# Nanobody variants against prophage pi2 protein 40

The surface of prophage pi2 protein 40 covered by this nanobody was largely helical, with hydrophobic side chains bordered by charged ones. All structures and binding outcomes here were computed, and none came from an assay.

Target sequence: MLKKVINVGGKEVAFRSSATVPRLYRAKFKRDIFKDLAKLESSYKGSKEEGEEFAIDDLEIFENVAYIMAYHADNTIPDNIDDWLDQFEMFSIYEVLPEILALWGTNLITDIDSKKNLKKVAGR

Starting nanobody: QVQLVESGGGLVQPGGSLRLSCAASGFTIISYAMGWYRQAPGKQRELVARFLGFFSPDYADSVKGRFTISGDNAKNTVYLQMNSLKPEDTAVYYCNAAKINFGKRRPAENYWGQGTQVTVSS

Structure prediction before any mutation:
Amino acid sequence: MLKKVINVGGKEVAFRSSATVPRLYRAKFKRDIFKDLAKLESSYKGSKEEGEEFAIDDLEIFENVAYIMAYHADNTIPDNIDDWLDQFEMFSIYEVLPEILALWGTNLITDIDSKKNLKKVAGR
Amino acid sequence: QVQLVESGGGLVQPGGSLRLSCAASGFTIISYAMGWYRQAPGKQRELVARFLGFFSPDYADSVKGRFTISGDNAKNTVYLQMNSLKPEDTAVYYCNAAKINFGKRRPAENYWGQGTQVTVSS
């Protein structure tokens, strides 16, 4: 189980990743988190330039992933994702995309300690 | 102060191996898209390898299967393992840390190292 508090635009937000996240995501959004993250990855890898932009649909995927992990950590946050997102200053949530992706259970390839910890959490 | 310090470059024979290191300070590598670029004399700087979070690494076609990018979050360091080196790999190799731009809503935040020379001589 991976849990981390991340500073999002001056606001401390708890996020949690575990084997439960895919089920919570499907229940909330009626979508497959693995397929959605694969789409996000494909969009990112289609760019060869620094400072590359994500498409609008990719932003929604990230928002959904961030929300479900925040809800998993703290079930007292707003049930409406738009209300939750409105708590942050413009674009603050998008700046923590790398940290959210790393917490999801896959991060820098060959980071031995991080991979070991993620595999242990995911196996639960 | 944000700083990226490359090391591990040098002179190597064709077919040899080198491992480049990029030690980051002033920020956490987990929060950035980390990558290696290279520039040969008279050529434009080109992407060699990069990764972001859990995504599998992205490699230039010319290095696929020979180079491996990796990171160690505890040491705040990114590596490039270069195997089966060719004279065409001769270049200055730069470490890069970039924030992701979403719709060009803010200026790009990029940091570059000073570079480390890799020379593959036959």

Numbering is sequential along each chain, without an antibody scheme. Initially, binder CDR2 lay against target L37, Y44 and L101, CDR3 against target F54, Y94 and L97, and CDR1 near target E99. Mutations always refer to the binder, and each variant was compared with the parent sequence, the best design up to that point.

## 1. I30V and G53L

The I30V/G53L variant was a stronger predicted binder and became the parent sequence. In CDR1, V30 kept the contact with target A102. In CDR2, glycine had made no steady contact, whereas L53 reached target P98, L101 and A102. Covering that hydrophobic patch probably helped, although the pose also shifted and neither mutation was tested alone.

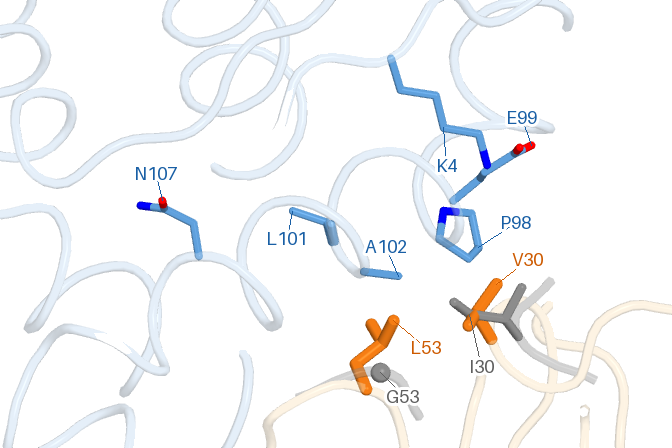
G53L and I30V near target P98, L101 and A102, with old side chains gray, new ones orange and target residues blue. Here and below, any dashes link polar atoms that lie close in one sampled model; the text follows the consensus of the predictions, so the two can differ.

## 2. R50I, F55W and I100Q

Swapped in together, R50I, F55W and I100Q severely impaired predicted binding and were dropped. No reliable pose emerged. Binder R50 had only grazed the target, but F55 had rested on target L40, E41 and Y44, and I100 on target F54 and P98. A bulkier ring or a polar glutamine could have disturbed either patch.

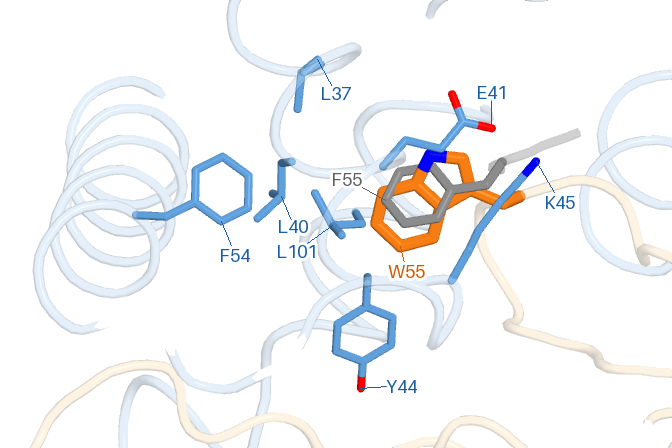
F55W beside target L40, E41 and Y44.

## 3. S31Y and F102I

With S31Y and F102I, predicted binding went down sharply, and the parent sequence stayed. Binder S31 had scarcely reached target P98, while F102 in CDR3 had occupied a hydrophobic pocket including target F54, F62, L97 and P98. The variant could not be placed confidently, leaving the cause unresolved.

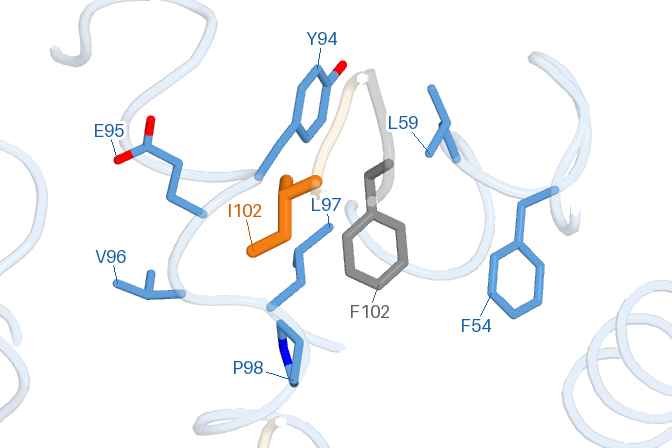
F102I near target F54, Y94 and L97, with the variant laid onto the earlier pose.

## 4. V30N and L53G

When V30N and L53G were applied, modelled binding fell, so neither was kept. The pose was uncertain, but both mutations removed hydrophobic side chains that had touched target A102, a plausible source of the loss.

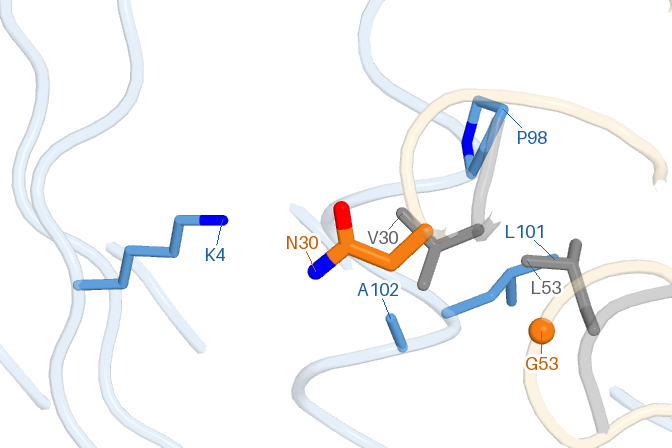
L53G and V30N near target P98, L101 and A102.

## 5. V30A and S56I

V30A with S56I reduced predicted affinity and was discarded. No dependable pose was found. Binder S56 had hydrogen-bonded to target E41 and K45 through both backbone and hydroxyl. Isoleucine lacks that hydroxyl, and alanine offers target A102 less surface, so either might have contributed.

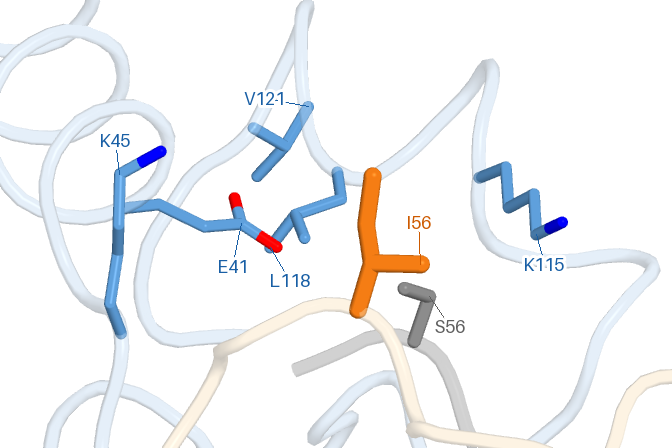
S56I beside target E41 and K45.

## 6. S31Y, L52F and K104I

What S31Y, L52F and K104I produced was tighter predicted binding, and all were carried forward. In a shifted pose, binder Y31 lay against target P98 and hydrogen-bonded to target E99, while F52 retained the contact with target Y44. Binder I104 met target F91, where lysine had lacked a steady partner. The added nonpolar contact may explain the gain.

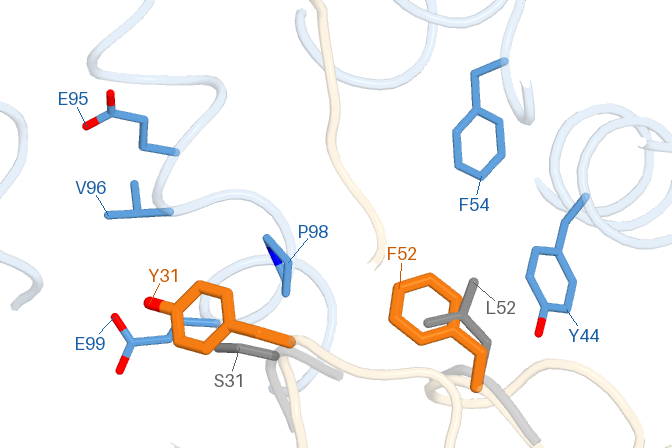
S31Y and L52F near target Y44, P98 and E99.

## 7. F102W and A108K

The F102W/A108K variant was a weaker predicted binder and was set aside. Tryptophan kept the pocket contacts and added target L101, while binder K108 merely brushed target E50. These contacts did not explain the decline.

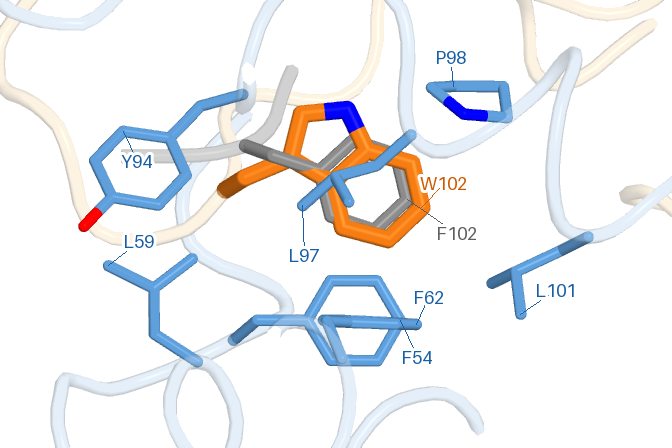
F102W among target F54, F62, L97 and L101.

## 8. F54L and F102W

Swapping in F54L and F102W impaired modelled binding, leaving the parent sequence unchanged. Binder F54 in CDR2 had spanned target L37, L101, W104 and G105, but in the shifted pose leucine reached only L37. Lost coverage was a likely cost, though tryptophan may also have fitted poorly.

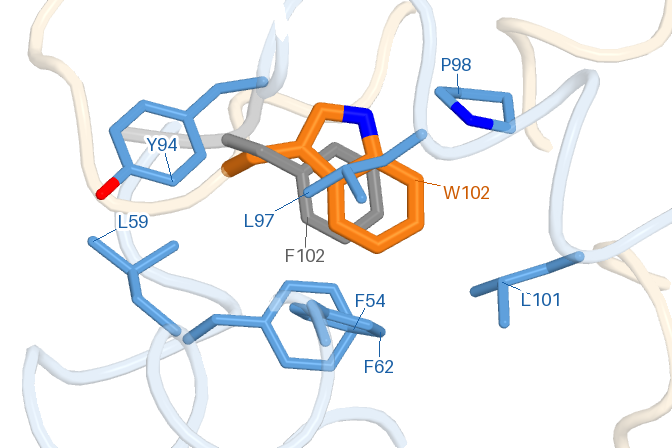
F102W near target F62, L97 and P98.

## 9. Y31S and L53G

With the reversions Y31S and L53G, predicted binding went down, and both were rejected. Serine lost the hydrogen bond to target E99, and glycine gave up target P98, L101 and A102. Binder F52 picked up target P98, apparently too little to compensate.

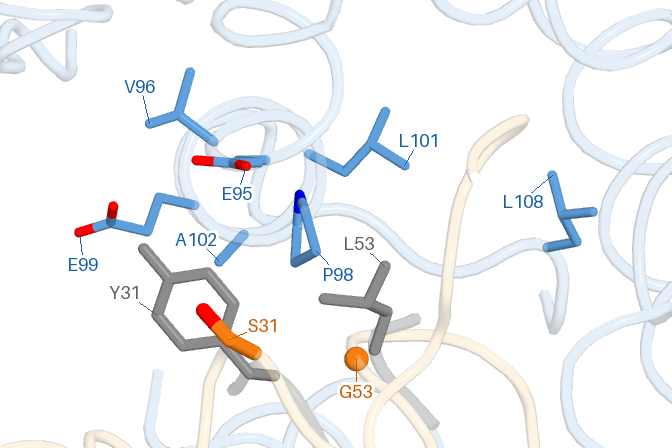
Y31S and L53G near target P98, E99 and A102.

## 10. F102K and R105T

When F102K and R105T were applied, computed binding fell steeply, and the variant was dropped. It had no trustworthy pose. Binder R105 had lacked steady contacts, so the likelier cause was placing a charged lysine in the hydrophobic pocket.

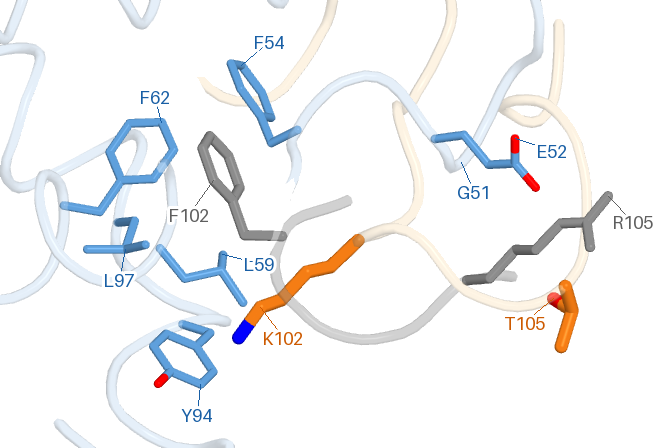
F102K and R105T near target F54, F62 and L97, with the variant laid onto the earlier pose.

## 11. F54L and F102Y

F54L with F102Y lowered predicted affinity and was not retained. The pose moved, and binder L54 exchanged all of phenylalanine's partners for target L118. Binder Y102 lost target L97, perhaps because its hydroxyl suited the nonpolar pocket poorly.

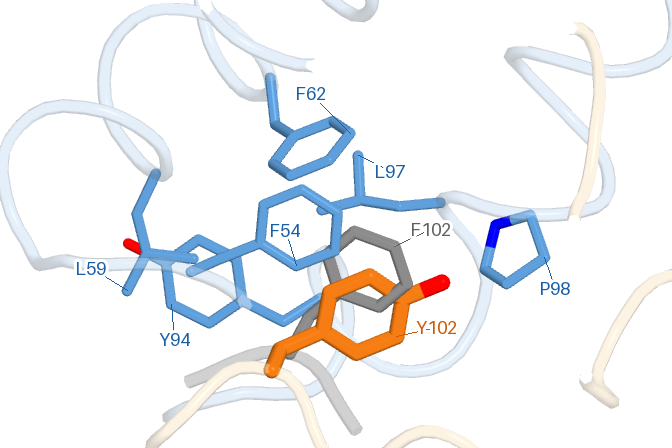
F102Y among target F54, F62 and L97.

## 12. N101Y and F102I

N101Y and F102I produced tighter modelled binding, giving a new parent sequence. Binder I102 preserved the contacts with target F54, F62, L97 and P98, so an aromatic ring was evidently not essential. Binder Y101 had no steady partner, but the pose shifted and I104 gained target E95. The contacts did not clearly explain the improvement. S31Y and F102I, unsuccessful together in variant 3, now coexisted, suggesting that their surroundings mattered.

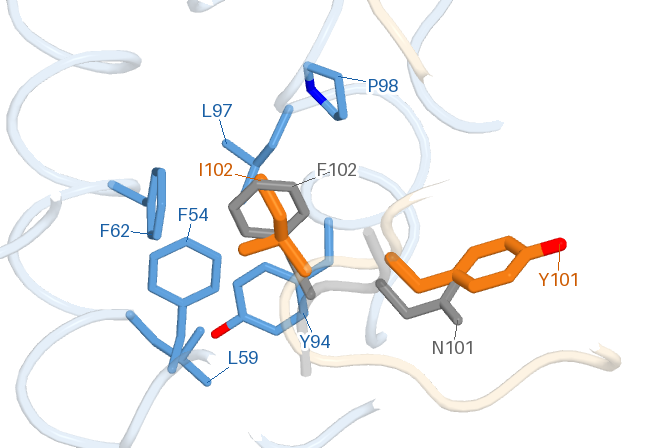
F102I and N101Y near target F54, F62 and L97.

## 13. F52L, L53F and F54L

The F52L/L53F/F54L variant was a much weaker predicted binder and was discarded. Binder L52 still met target Y44, and F53 traded target A102 for L101. Binder L54 lost target L37 and L101. Every variant with F54L had fared worse, suggesting a need for the larger ring, though it was never tested alone.

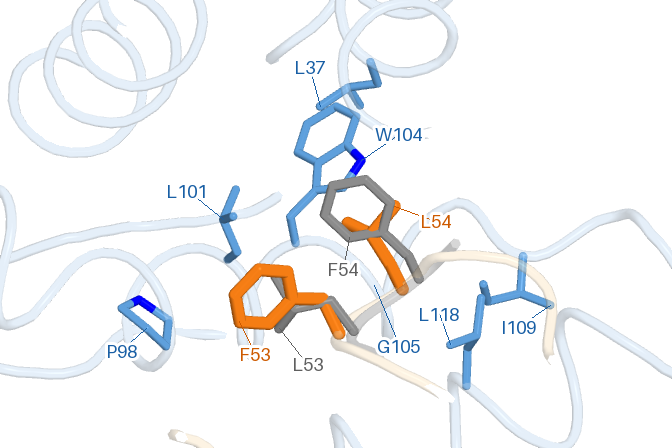
F54L and L53F near target L37, L101 and W104.

## 14. T28K and A98D

Swapped in together, T28K and A98D boosted predicted binding and joined the parent sequence. Neither position had made steady contact before. K28 in CDR1 formed a salt bridge with target E99, and binder Y31 gained target V96, although V30 left target A102. D98 in CDR3 sat near the like-charged target E50, so the gain may have come despite it.

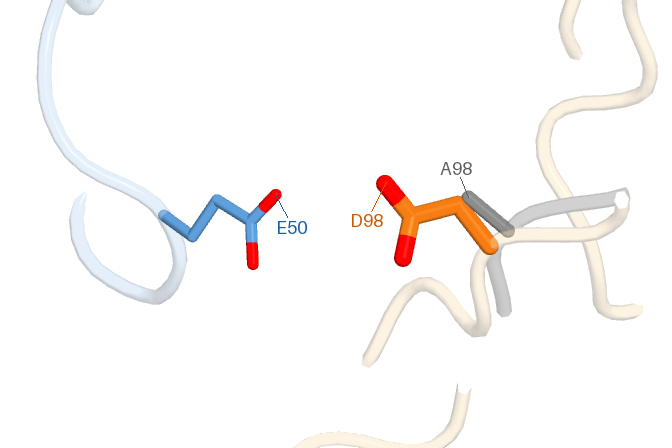
A98D beside target E50.

## 15. L53M and I104F

With L53M and I104F, modelled binding went down, and neither was kept. As the pose shifted, methionine exchanged target A102 for L101, and binder F104 held target F91 but lost Y94 and E95. Binder S56 also lost a hydrogen bond to target K45. The branched side chains may have fitted better.

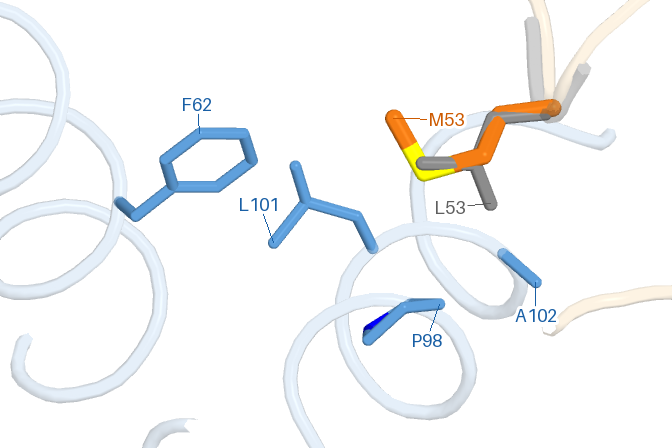
L53M near target P98, L101 and A102.

## 16. F52E, G103V and R106K

When F52E, G103V and R106K were applied, predicted binding dropped greatly, so the parent sequence stood. Binder E52 gained polar bonds to target Y44 and K48 but lost P98, and V103 rested on target F91 and Y94. Binder K106 lost arginine's salt bridge to target E95. The shifted pose also cost binder L53 and F54 contacts and brought like charges together, probably outweighing the additions.

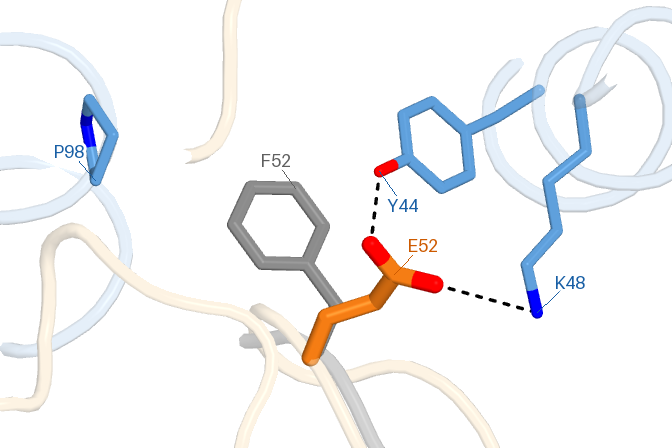
F52E near target Y44, K48 and P98.

## 17. V30E and F55V

V30E with F55V greatly reduced computed affinity and was rejected. No convincing pose remained. Glutamate might have been repelled by target E99, which V30 had touched, and valine was probably too small to cover target L40, E41 and Y44 as phenylalanine had.

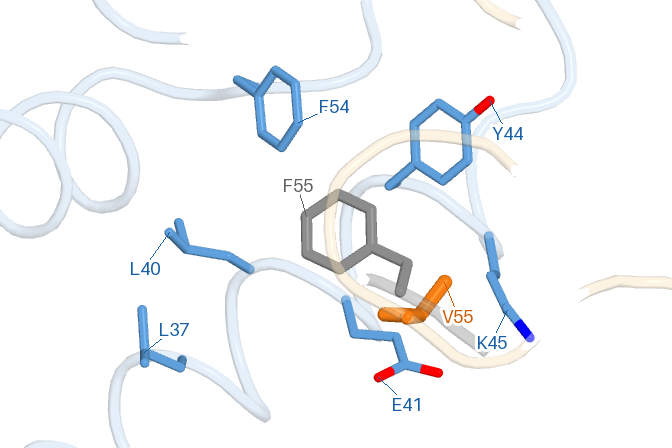
F55V near target L40, E41 and Y44, with the variant laid onto the earlier pose.

## 18. V30W, A33L and G103L

V30W, A33L and G103L produced far weaker predicted binding and were not adopted. Binder W30 added target P98 and A102, L103 met target F91 and Y94, and L33, like alanine, only skimmed target Y44. The extra bulk may have forced the accompanying shift in pose, in which binder Y31 lost target V96 and binder F54 lost target I109.

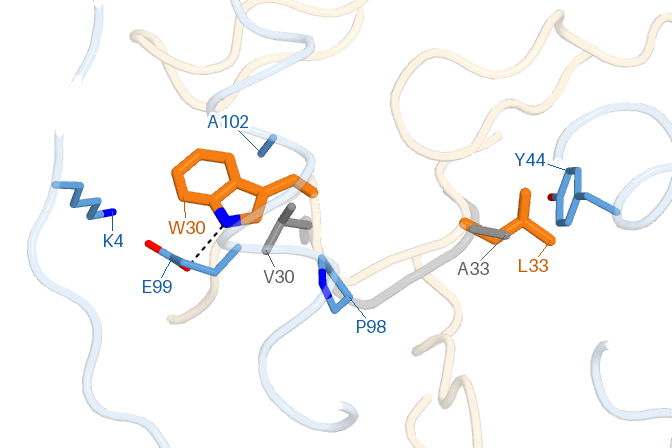
V30W and A33L near target Y44, P98 and E99.

## What the predictions favor

Variant 14 was the best overall, with a confidently modelled interface and far better predicted binding than the start. It carried T28K, I30V, S31Y, L52F, G53L, A98D, N101Y, F102I and K104I.

Final nanobody: QVQLVESGGGLVQPGGSLRLSCAASGFKIVYYAMGWYRQAPGKQRELVARFFLFFSPDYADSVKGRFTISGDNAKNTVYLQMNSLKPEDTAVYYCNADKIYIGIRRPAENYWGQGTQVTVSS

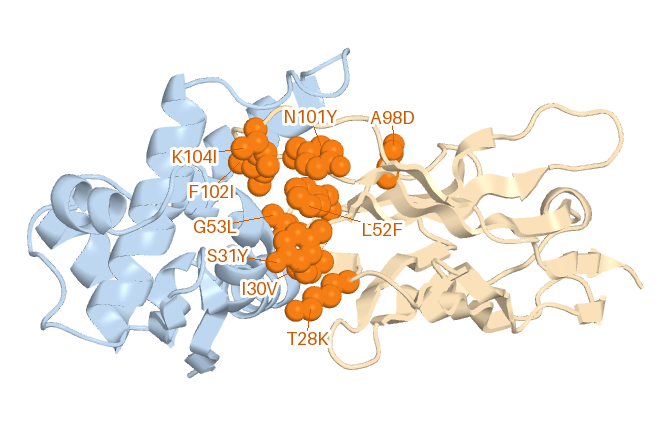
The whole final complex, with the target pale blue, the binder pale orange and side chains that differ from the start as orange spheres.

Since mutations always came in groups, individual preferences remain inferences. The predictions favored a hydrophobic CDR2, with F52 on target Y44, L53 on target P98 and A102, F54 across target L37, L101 and I109, and F55 on target L40 and Y44. In CDR3, they favored isoleucine at 102 for the pocket around target F62 and L97, and at 104 against target F91 and Y94.

At the charged rim, they favored binder K28 and Y31 for target E99, S56 for target E41 and K45, D58 for target K45, and R106 for target E95. They argued against shrinking binder positions 53 to 55, placing charge at 30, 52 or 102, or adding bulk at 103, even where the larger side chain made new contacts.